# A nanobody against a Burkholderia MoaD/ThiS family protein

The starting design was a 121-residue nanobody (VHH): QVQLVESGGGLVQAGGSLRLSCAASGYTSGILATGWFRQAPGKEREGVAAMYAANGEPLYADSVKGRFTISRDKGKNTVYLQMDSLKPEDTATYYCAALRITSSDSAVYHWGQGTQVTVSS

Its target was a MoaD/ThiS family protein from Burkholderia: MAHLFFAASIQRHIETPEREIDARSVGEAFDTVFGEHPRLRGYILDDQGALRKHLSVFIDGQPIRDRQHLSDELGDASRVYVVQALTGG

Structure prediction before any mutation:
């Protein structure tokens, strides 16, 4: 089960789950959470389904590689952190 | 717990250069990335450049690509921002920031006090 965390700055704007998720990719994990927290989708993703520019995502200390399709793979012990973006671009 | 101290700001003519330094001290375990944000009067704070701790990969805002270079020293406790070809629109307070994962799995930003960069035309 992957473990999903949201930075406090994001939690100030919208209720976010901290939970274990059975998912094989970042996108799959987000879809599970959006099913439970529908308002979170628009905050996290743009209209094209890409990660919004004000956010960054890390898996086990590594930034994700695919902000457009969120195809980065997750394993059973993966720790996924959603945080404020490091740069504007 | 983590303390960030910026230095190197100042007044410079357009086209000139400055080098900012950010020294991290205290509890530095769990840092994912260190970088630079800036804020001009009346504007929102924006990310300028960052470096991932795991692989040393740099990131740049589009507005500074090709002019600014982020680097770090051996030991990874100091990051630098080399700012070349400076423009008046680069005038801002520059803040060092570190993204760290705490022992309770919280992702938090730590901020320096800021250093002023002023670029005169």
């Amino acid at each position: 089960m992957a473990h999903l965390f949201f930075a406090a700055s994001i939690q100030r704007h919208i209720e976010t789950p901290e939970r274990e998720i059975d998912a094989r990719s970042v996108g799959e994990a987000f879809d599970t959470v959006f099913g439970e927290h529908p308002r979170l989708r628009g905050y996290i993703l743009d209209d094209q389904g890409a990660l919004r520019k004000h956010l960054s995502v890390f898996i086990d200390g590594q930034p994700i590689r695919d902000r457009q399709h969120l195809s980065d793979e997750l394993g059973d012990a993966s720790r996924v952190y959603v945080v404020q973006a490091l740069t504007g671009g | 717990q983590v303390q960030l101290v910026e230095s190197g700001g100042g007044l410079v003519q357009a086209g000139g250069s400055l080098r900012l330094s950010c020294a991290a001290s205290g509890y530095t375990s769990g840092i994912l990335a260190t970088g630079w944000f800036r804020q001009a009067p009346g504007k929102e704070r924006e990310g300028v450049a960052a470096m991932y701790a795991a692989n040393g990969e740099p990131l740049y805002a589009d507005s500074v690509k090709g002019r600014f270079t982020i680097s770090r020293d051996k030991g990874k406790n100091t990051v630098y921002l080399q700012m070349d070809s400076l423009k008046p629109e680069d005038t801002a307070t520059y803040y060092c920031a570190a993204l760290r994962i705490t022992s309770s799995d919280s992702a938090v930003y730590h901020w320096g006090q800021g250093t002023q960069v002023t670029v005169s035309s």

Nothing here was measured; every structure and outcome was predicted. Numbering runs sequentially along each chain and follows no antibody scheme.

The nanobody gathered A33, F37, A50, Y52, L59 and Y109 around L86 in the target's C-terminal tail. Its L32, Y52 and L99 covered F58 on a target strand. From CDR3, I101 lay against target Y81 and D105 formed a salt bridge with target R79, while E57 in CDR2 paired with target R65. Each candidate was compared with the incumbent, the best design up to that point.

## I101->W

Carrying I101->W, the nanobody was predicted to bind far less readily. The CDR3 isoleucine had rested on target Y81, and with tryptophan no reliable binding arrangement emerged. The double ring may have been too large for the space beside that tyrosine.

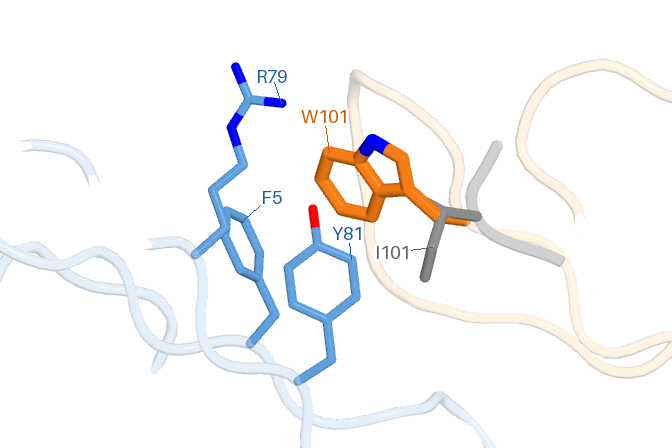
I101->W is shown with the old side chain in gray, the new one in orange, and target F5, R79 and Y81 in blue. The close-ups each come from a single predicted structure, whose polar contacts are dashed; only those that persist from model to model count as bonds in the text.

## Y52->W and I101->S

Of the incumbent and the variant with Y52->W and I101->S, the better predicted binder was the incumbent, by far. Y52 in CDR2 had touched target F58, P63 and L86, and I101 had touched target Y81. The candidate could not be placed with confidence. Crowding at 52, loss of nonpolar surface at 101, or both could have been responsible.

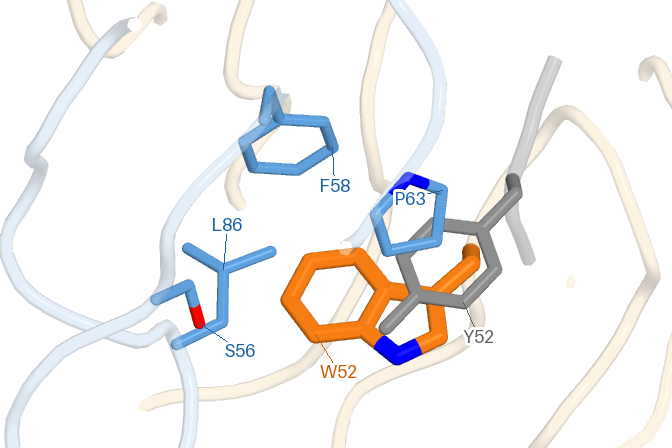
Y52->W is shown with target S56, F58, P63 and L86.

## A33->P and Y109->D

With A33->P and Y109->D, modelled recognition of the target was far poorer. Both original residues had contacted target L86, and Y109 had also packed on target Q84 and hydrogen-bonded to the backbone of Q84 and A85. No dependable complex emerged. Proline might have distorted CDR1, and aspartate would have brought a charge close to a leucine, but their effects were not separated.

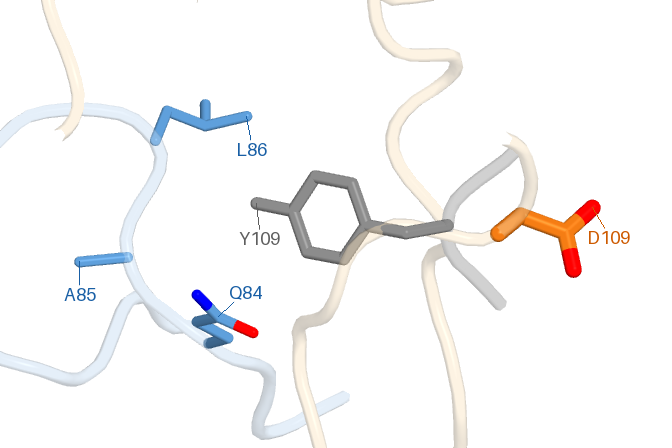
Y109->D is laid onto the earlier design's pose beside target Q84, A85 and L86.

## Y52->L

If Y52->L was made, binding was expected to be comparable, so the incumbent stayed. Leucine kept the contacts with target F58 and P63 but no longer reached L86, and binder L32 lost touch with target G61. A nonpolar side chain of moderate size apparently sufficed here, even without a ring or hydroxyl.

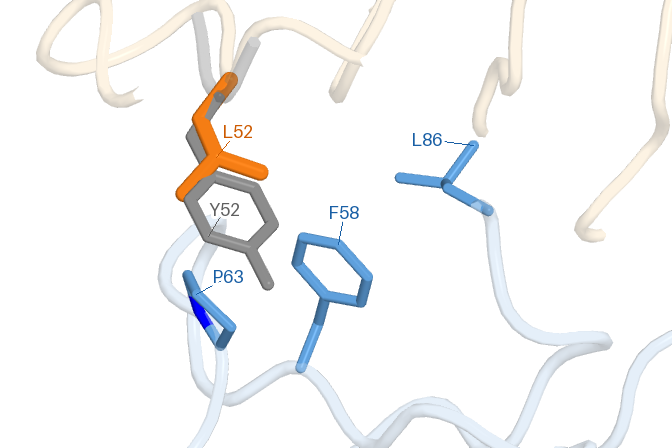
Y52->L is shown with target F58, P63 and L86.

## Y52->R

For the Y52->R variant, predicted binding deteriorated sharply. Its position on the target was uncertain. The target residues that tyrosine had covered, F58, P63 and L86, were all nonpolar and probably offered little compensation for burying a charge.

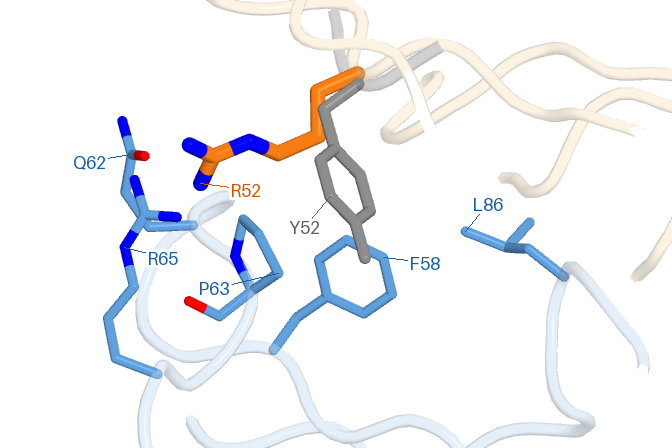
Y52->R is laid onto the earlier design's pose among target F58, Q62, P63, R65 and L86.

## A50->M and L59->Y

Given A50->M and L59->Y, the nanobody was computed to bind far less readily. Both CDR2 residues had lined the pocket for target L86, and the candidate found no convincing fit. Either larger side chain may have taken up room that the leucine needed.

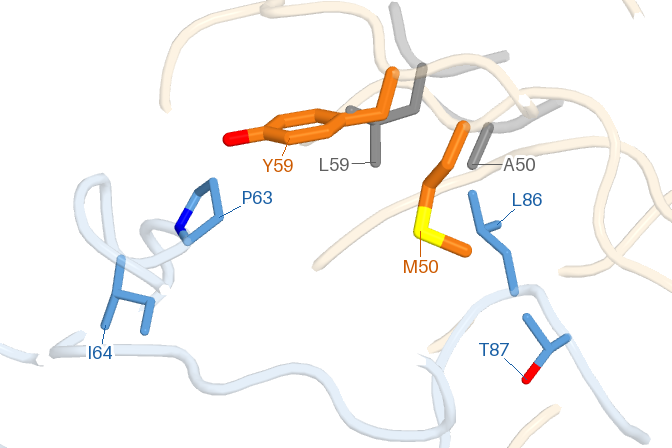
A50->M and L59->Y are shown with target P63, I64, L86 and T87.

## A107->P and Y109->F

Between the incumbent and the variant with A107->P and Y109->F, the better predicted binder was the variant, and both changes were carried forward. In CDR3, A107 had only grazed target A7, A8, Y81 and V83, whereas proline settled against F6, A7, Y81 and V83. Its ring offered more nonpolar surface and may have stiffened the loop.

F109 kept its contact with target L86 but gave up the packing on Q84 and, lacking a hydroxyl, the hydrogen bonds. Elsewhere, framework G47 gained a backbone-to-backbone hydrogen bond with target G88. The benefit could not be assigned to either change alone.

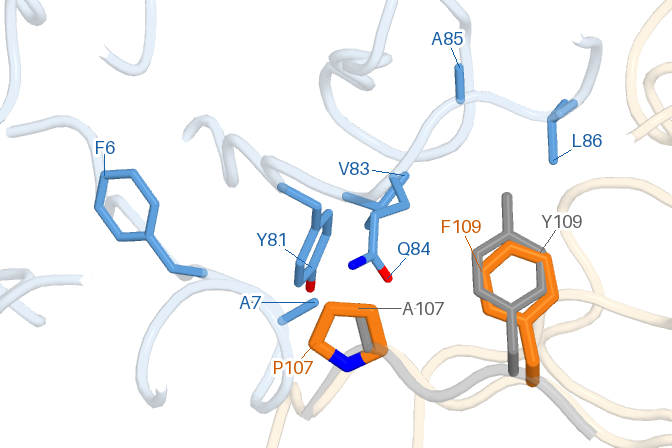
A107->P and Y109->F are shown with target F6, A7, Y81, V83, Q84, A85 and L86.

## I101->Q

In the I101->Q variant, predicted recognition was far poorer than in the incumbent. Isoleucine had packed on target Y81, while glutamine left the complex poorly defined. Taken with the tryptophan result, this suggested a need for a side chain both compact and nonpolar.

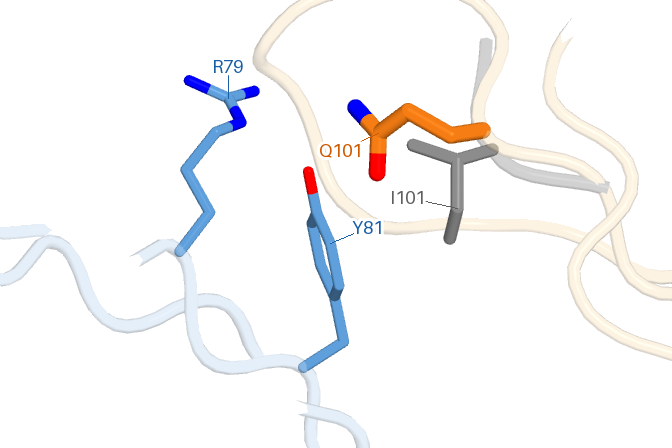
I101->Q is shown with target R79 and Y81.

## L99->G

If L99->G was made, binding was expected to be much poorer. This CDR3 leucine had bridged target F58, V83 and L86, and no reliable placement was found without it. Glycine probably left a gap in the middle of the hydrophobic interface and may also have loosened the loop.

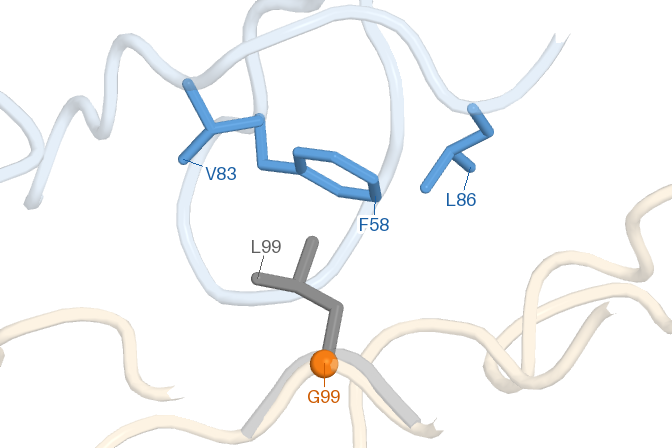
L99->G is laid onto the earlier design's pose beside target F58, V83 and L86.

## D105->G and P107->A

For the variant with D105->G and P107->A, computed binding deteriorated. D105 had packed on target F5 and R79, formed a salt bridge with R79 and hydrogen-bonded to Y81. Glycine managed only a backbone hydrogen bond to that tyrosine. Alanine at 107 still touched target Y81 but lost F6, A7 and V83. Both changes thinned the CDR3 contact surface, so either could have contributed.

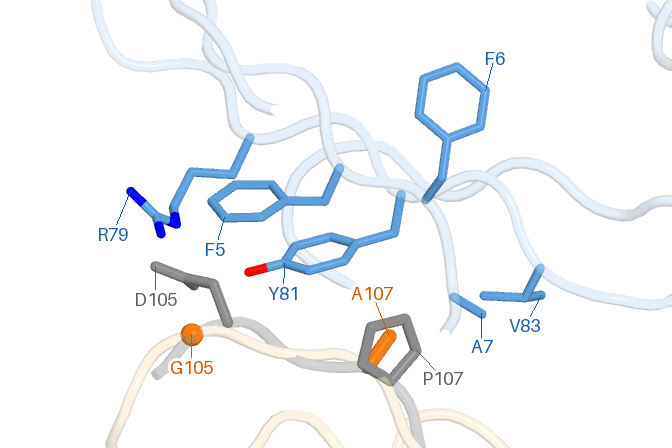
D105->G and P107->A are shown with target F5, F6, A7, R79, Y81 and V83.

## A50->S and D105->E

Bearing A50->S and D105->E, the nanobody was predicted to bind less readily. Glutamate reproduced aspartate's contacts with target F5, R79 and Y81, and serine still touched target L86, although binder L59 no longer did. A hydroxyl may have disturbed the nonpolar pocket, but such similar contacts gave no clear explanation.

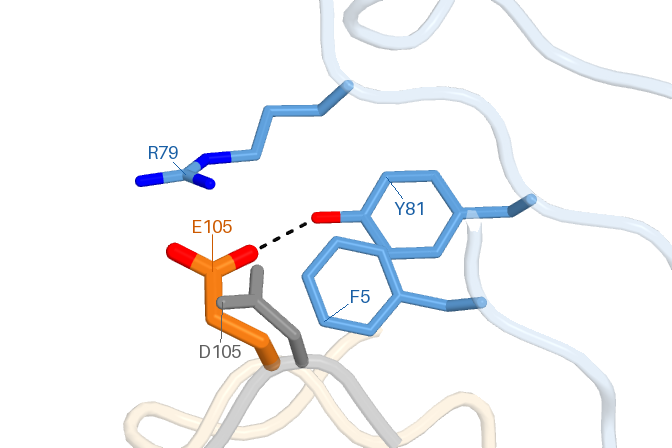
D105->E is shown with target F5, R79 and Y81.

## Y52->W

Of the incumbent and the Y52->W variant, the incumbent was by far the better predicted binder. Even with I101 intact, tryptophan left the nanobody without a well-defined placement. The site bounded by target F58, P63 and L86 had accepted tyrosine and leucine, so the bulk or shape of the indole was a plausible cause.

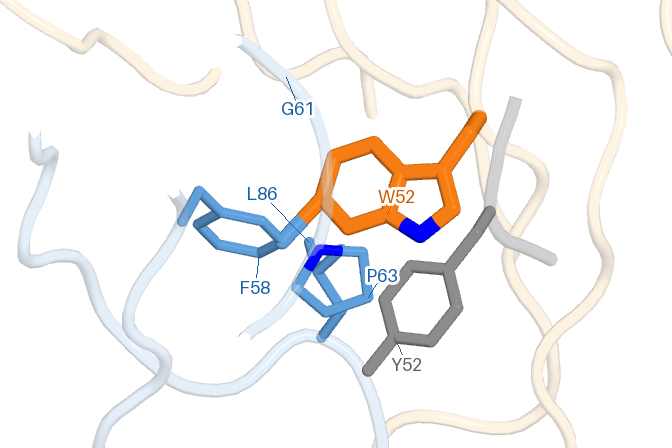
Y52->W is shown with target F58, G61, P63 and L86.

## L32->I and Y52->W

With L32->I and Y52->W, modelled recognition was far poorer. This time the contacts could be read: I32 in CDR1 still met target F58 and G61, and W52 still met target F58, P63 and L86. However, binder A33 and L59 both lost target L86. The changed residues thus seemed to keep their own partners at the expense of the neighbouring pocket.

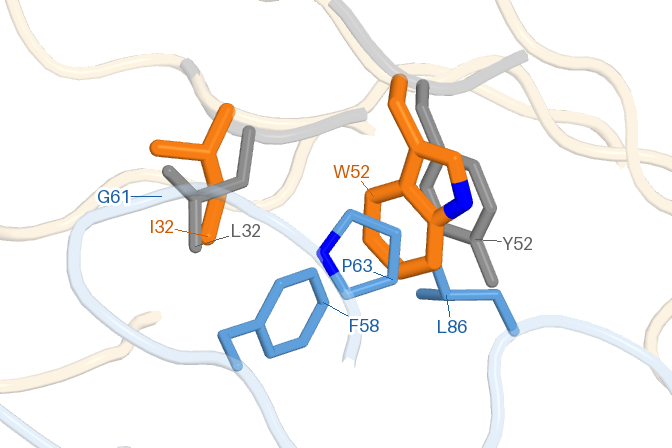
L32->I and Y52->W are shown with target F58, G61, P63 and L86.

## D105->Y

If D105->Y was made, binding was expected to be better, and this candidate became the incumbent. Tyrosine gave up the salt bridge to target R79 and the hydrogen bond to target Y81, but it still packed on F5 and R79 and now hydrogen-bonded to R79. Aromatic rings pack well against both phenylalanine and arginine, which may have outweighed an ion pair weakened by water.

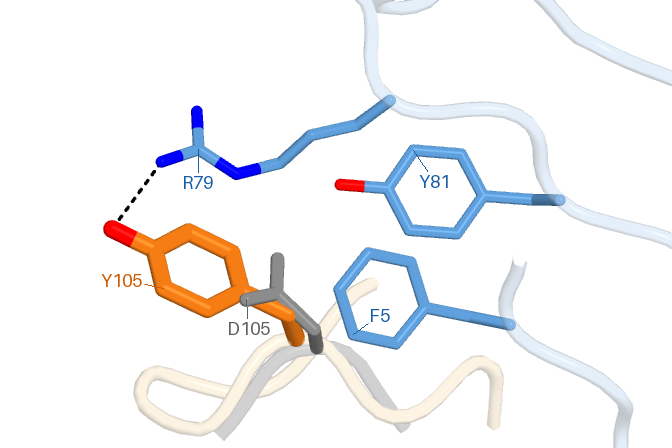
D105->Y is shown with target F5, R79 and Y81.

## L99->P

For the L99->P variant, predicted binding deteriorated severely. The incumbent's leucine lay on target F58 and V83, and proline yielded no trustworthy complex. Like glycine, it lacked leucine's reach, and it may also have bent the base of CDR3.

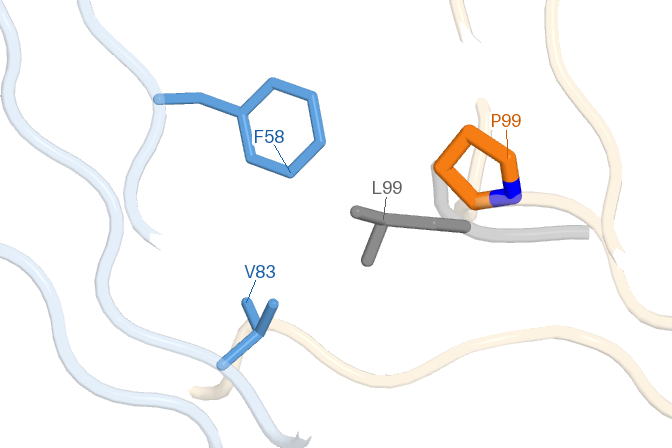
L99->P is laid onto the earlier design's pose beside target F58 and V83.

## A54->Y

With A54->Y, the nanobody was predicted to bind more readily, and the change was kept. The CDR2 alanine had only brushed target G61 and Q62, whereas tyrosine lay against Q62 and P63. Aromatic rings often pair well with proline, and this one probably covered loop surface that alanine could not reach.

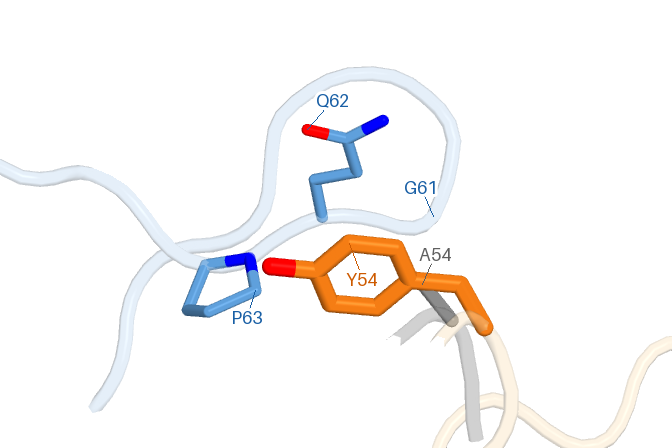
A54->Y is shown with target G61, Q62 and P63.

## S29->G

Of the incumbent and the S29->G variant, neither was clearly the better predicted binder, so serine stayed. This CDR1 position made no lasting contact with the target in either form, which probably explained its tolerance.

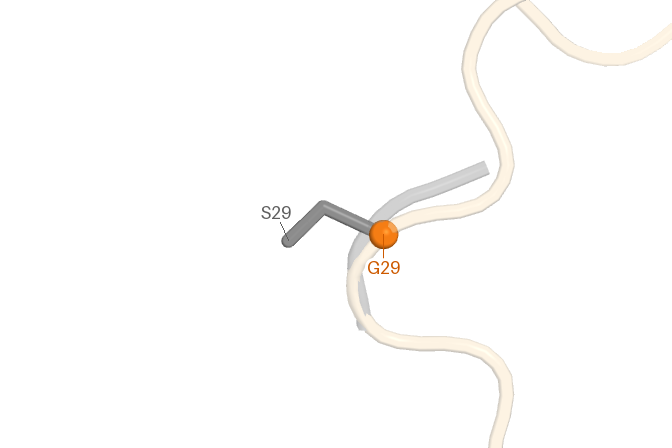
S29->G is shown with no target residue close enough to draw.

## T34->M

In the T34->M variant, computed recognition was about equal to the incumbent's, and the change was not kept. Although this CDR1 position directly followed the pocket residue A33, neither threonine nor methionine consistently touched the target.

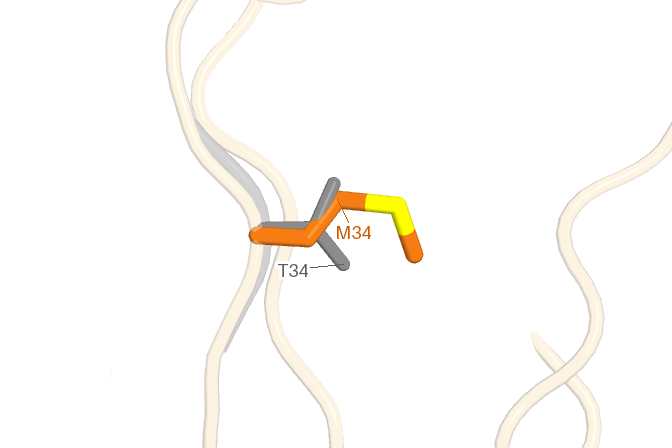
T34->M is shown with no target residue near enough to appear.

## The final design

The best design combined A54->Y, D105->Y, A107->P and Y109->F: QVQLVESGGGLVQAGGSLRLSCAASGYTSGILATGWFRQAPGKEREGVAAMYAYNGEPLYADSVKGRFTISRDKGKNTVYLQMDSLKPEDTATYYCAALRITSSYSPVFHWGQGTQVTVSS

It was predicted to bind far better than the starting design, and its interface was modelled with confidence. F109 now lay against target V83, Q84 and L86, while framework G47 and A61 met target G88.

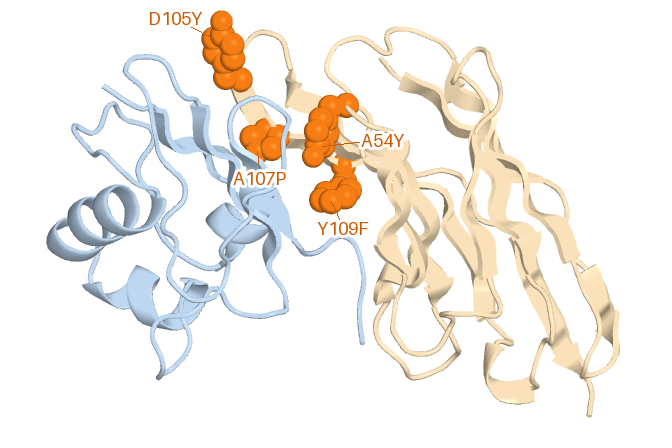
The whole final complex is shown with the target in pale blue, the binder in pale orange, and side chains that differ from the start as orange spheres.

## What the target wanted from a binder

The predictions favored a closely fitted, largely nonpolar surface. Binder A33, F37, A50, Y52 and F109 enclosed target L86, while binder L32, Y52 and L99 covered target F58. Position 52 suited tyrosine or leucine, 99 suited leucine, and 101 suited isoleucine against target Y81. Around this core, the predictions rewarded rings: tyrosine at 54 on target Q62 and P63, tyrosine at 105 on target F5 and R79, and proline at 107, introduced alongside F109, on target F6, A7, Y81 and V83.

They argued against tryptophan at 52 or 101, arginine at 52, glutamine at 101, and glycine or proline at 99. Paired changes also suggested, less certainly, avoiding added bulk or charge in the pocket for target L86.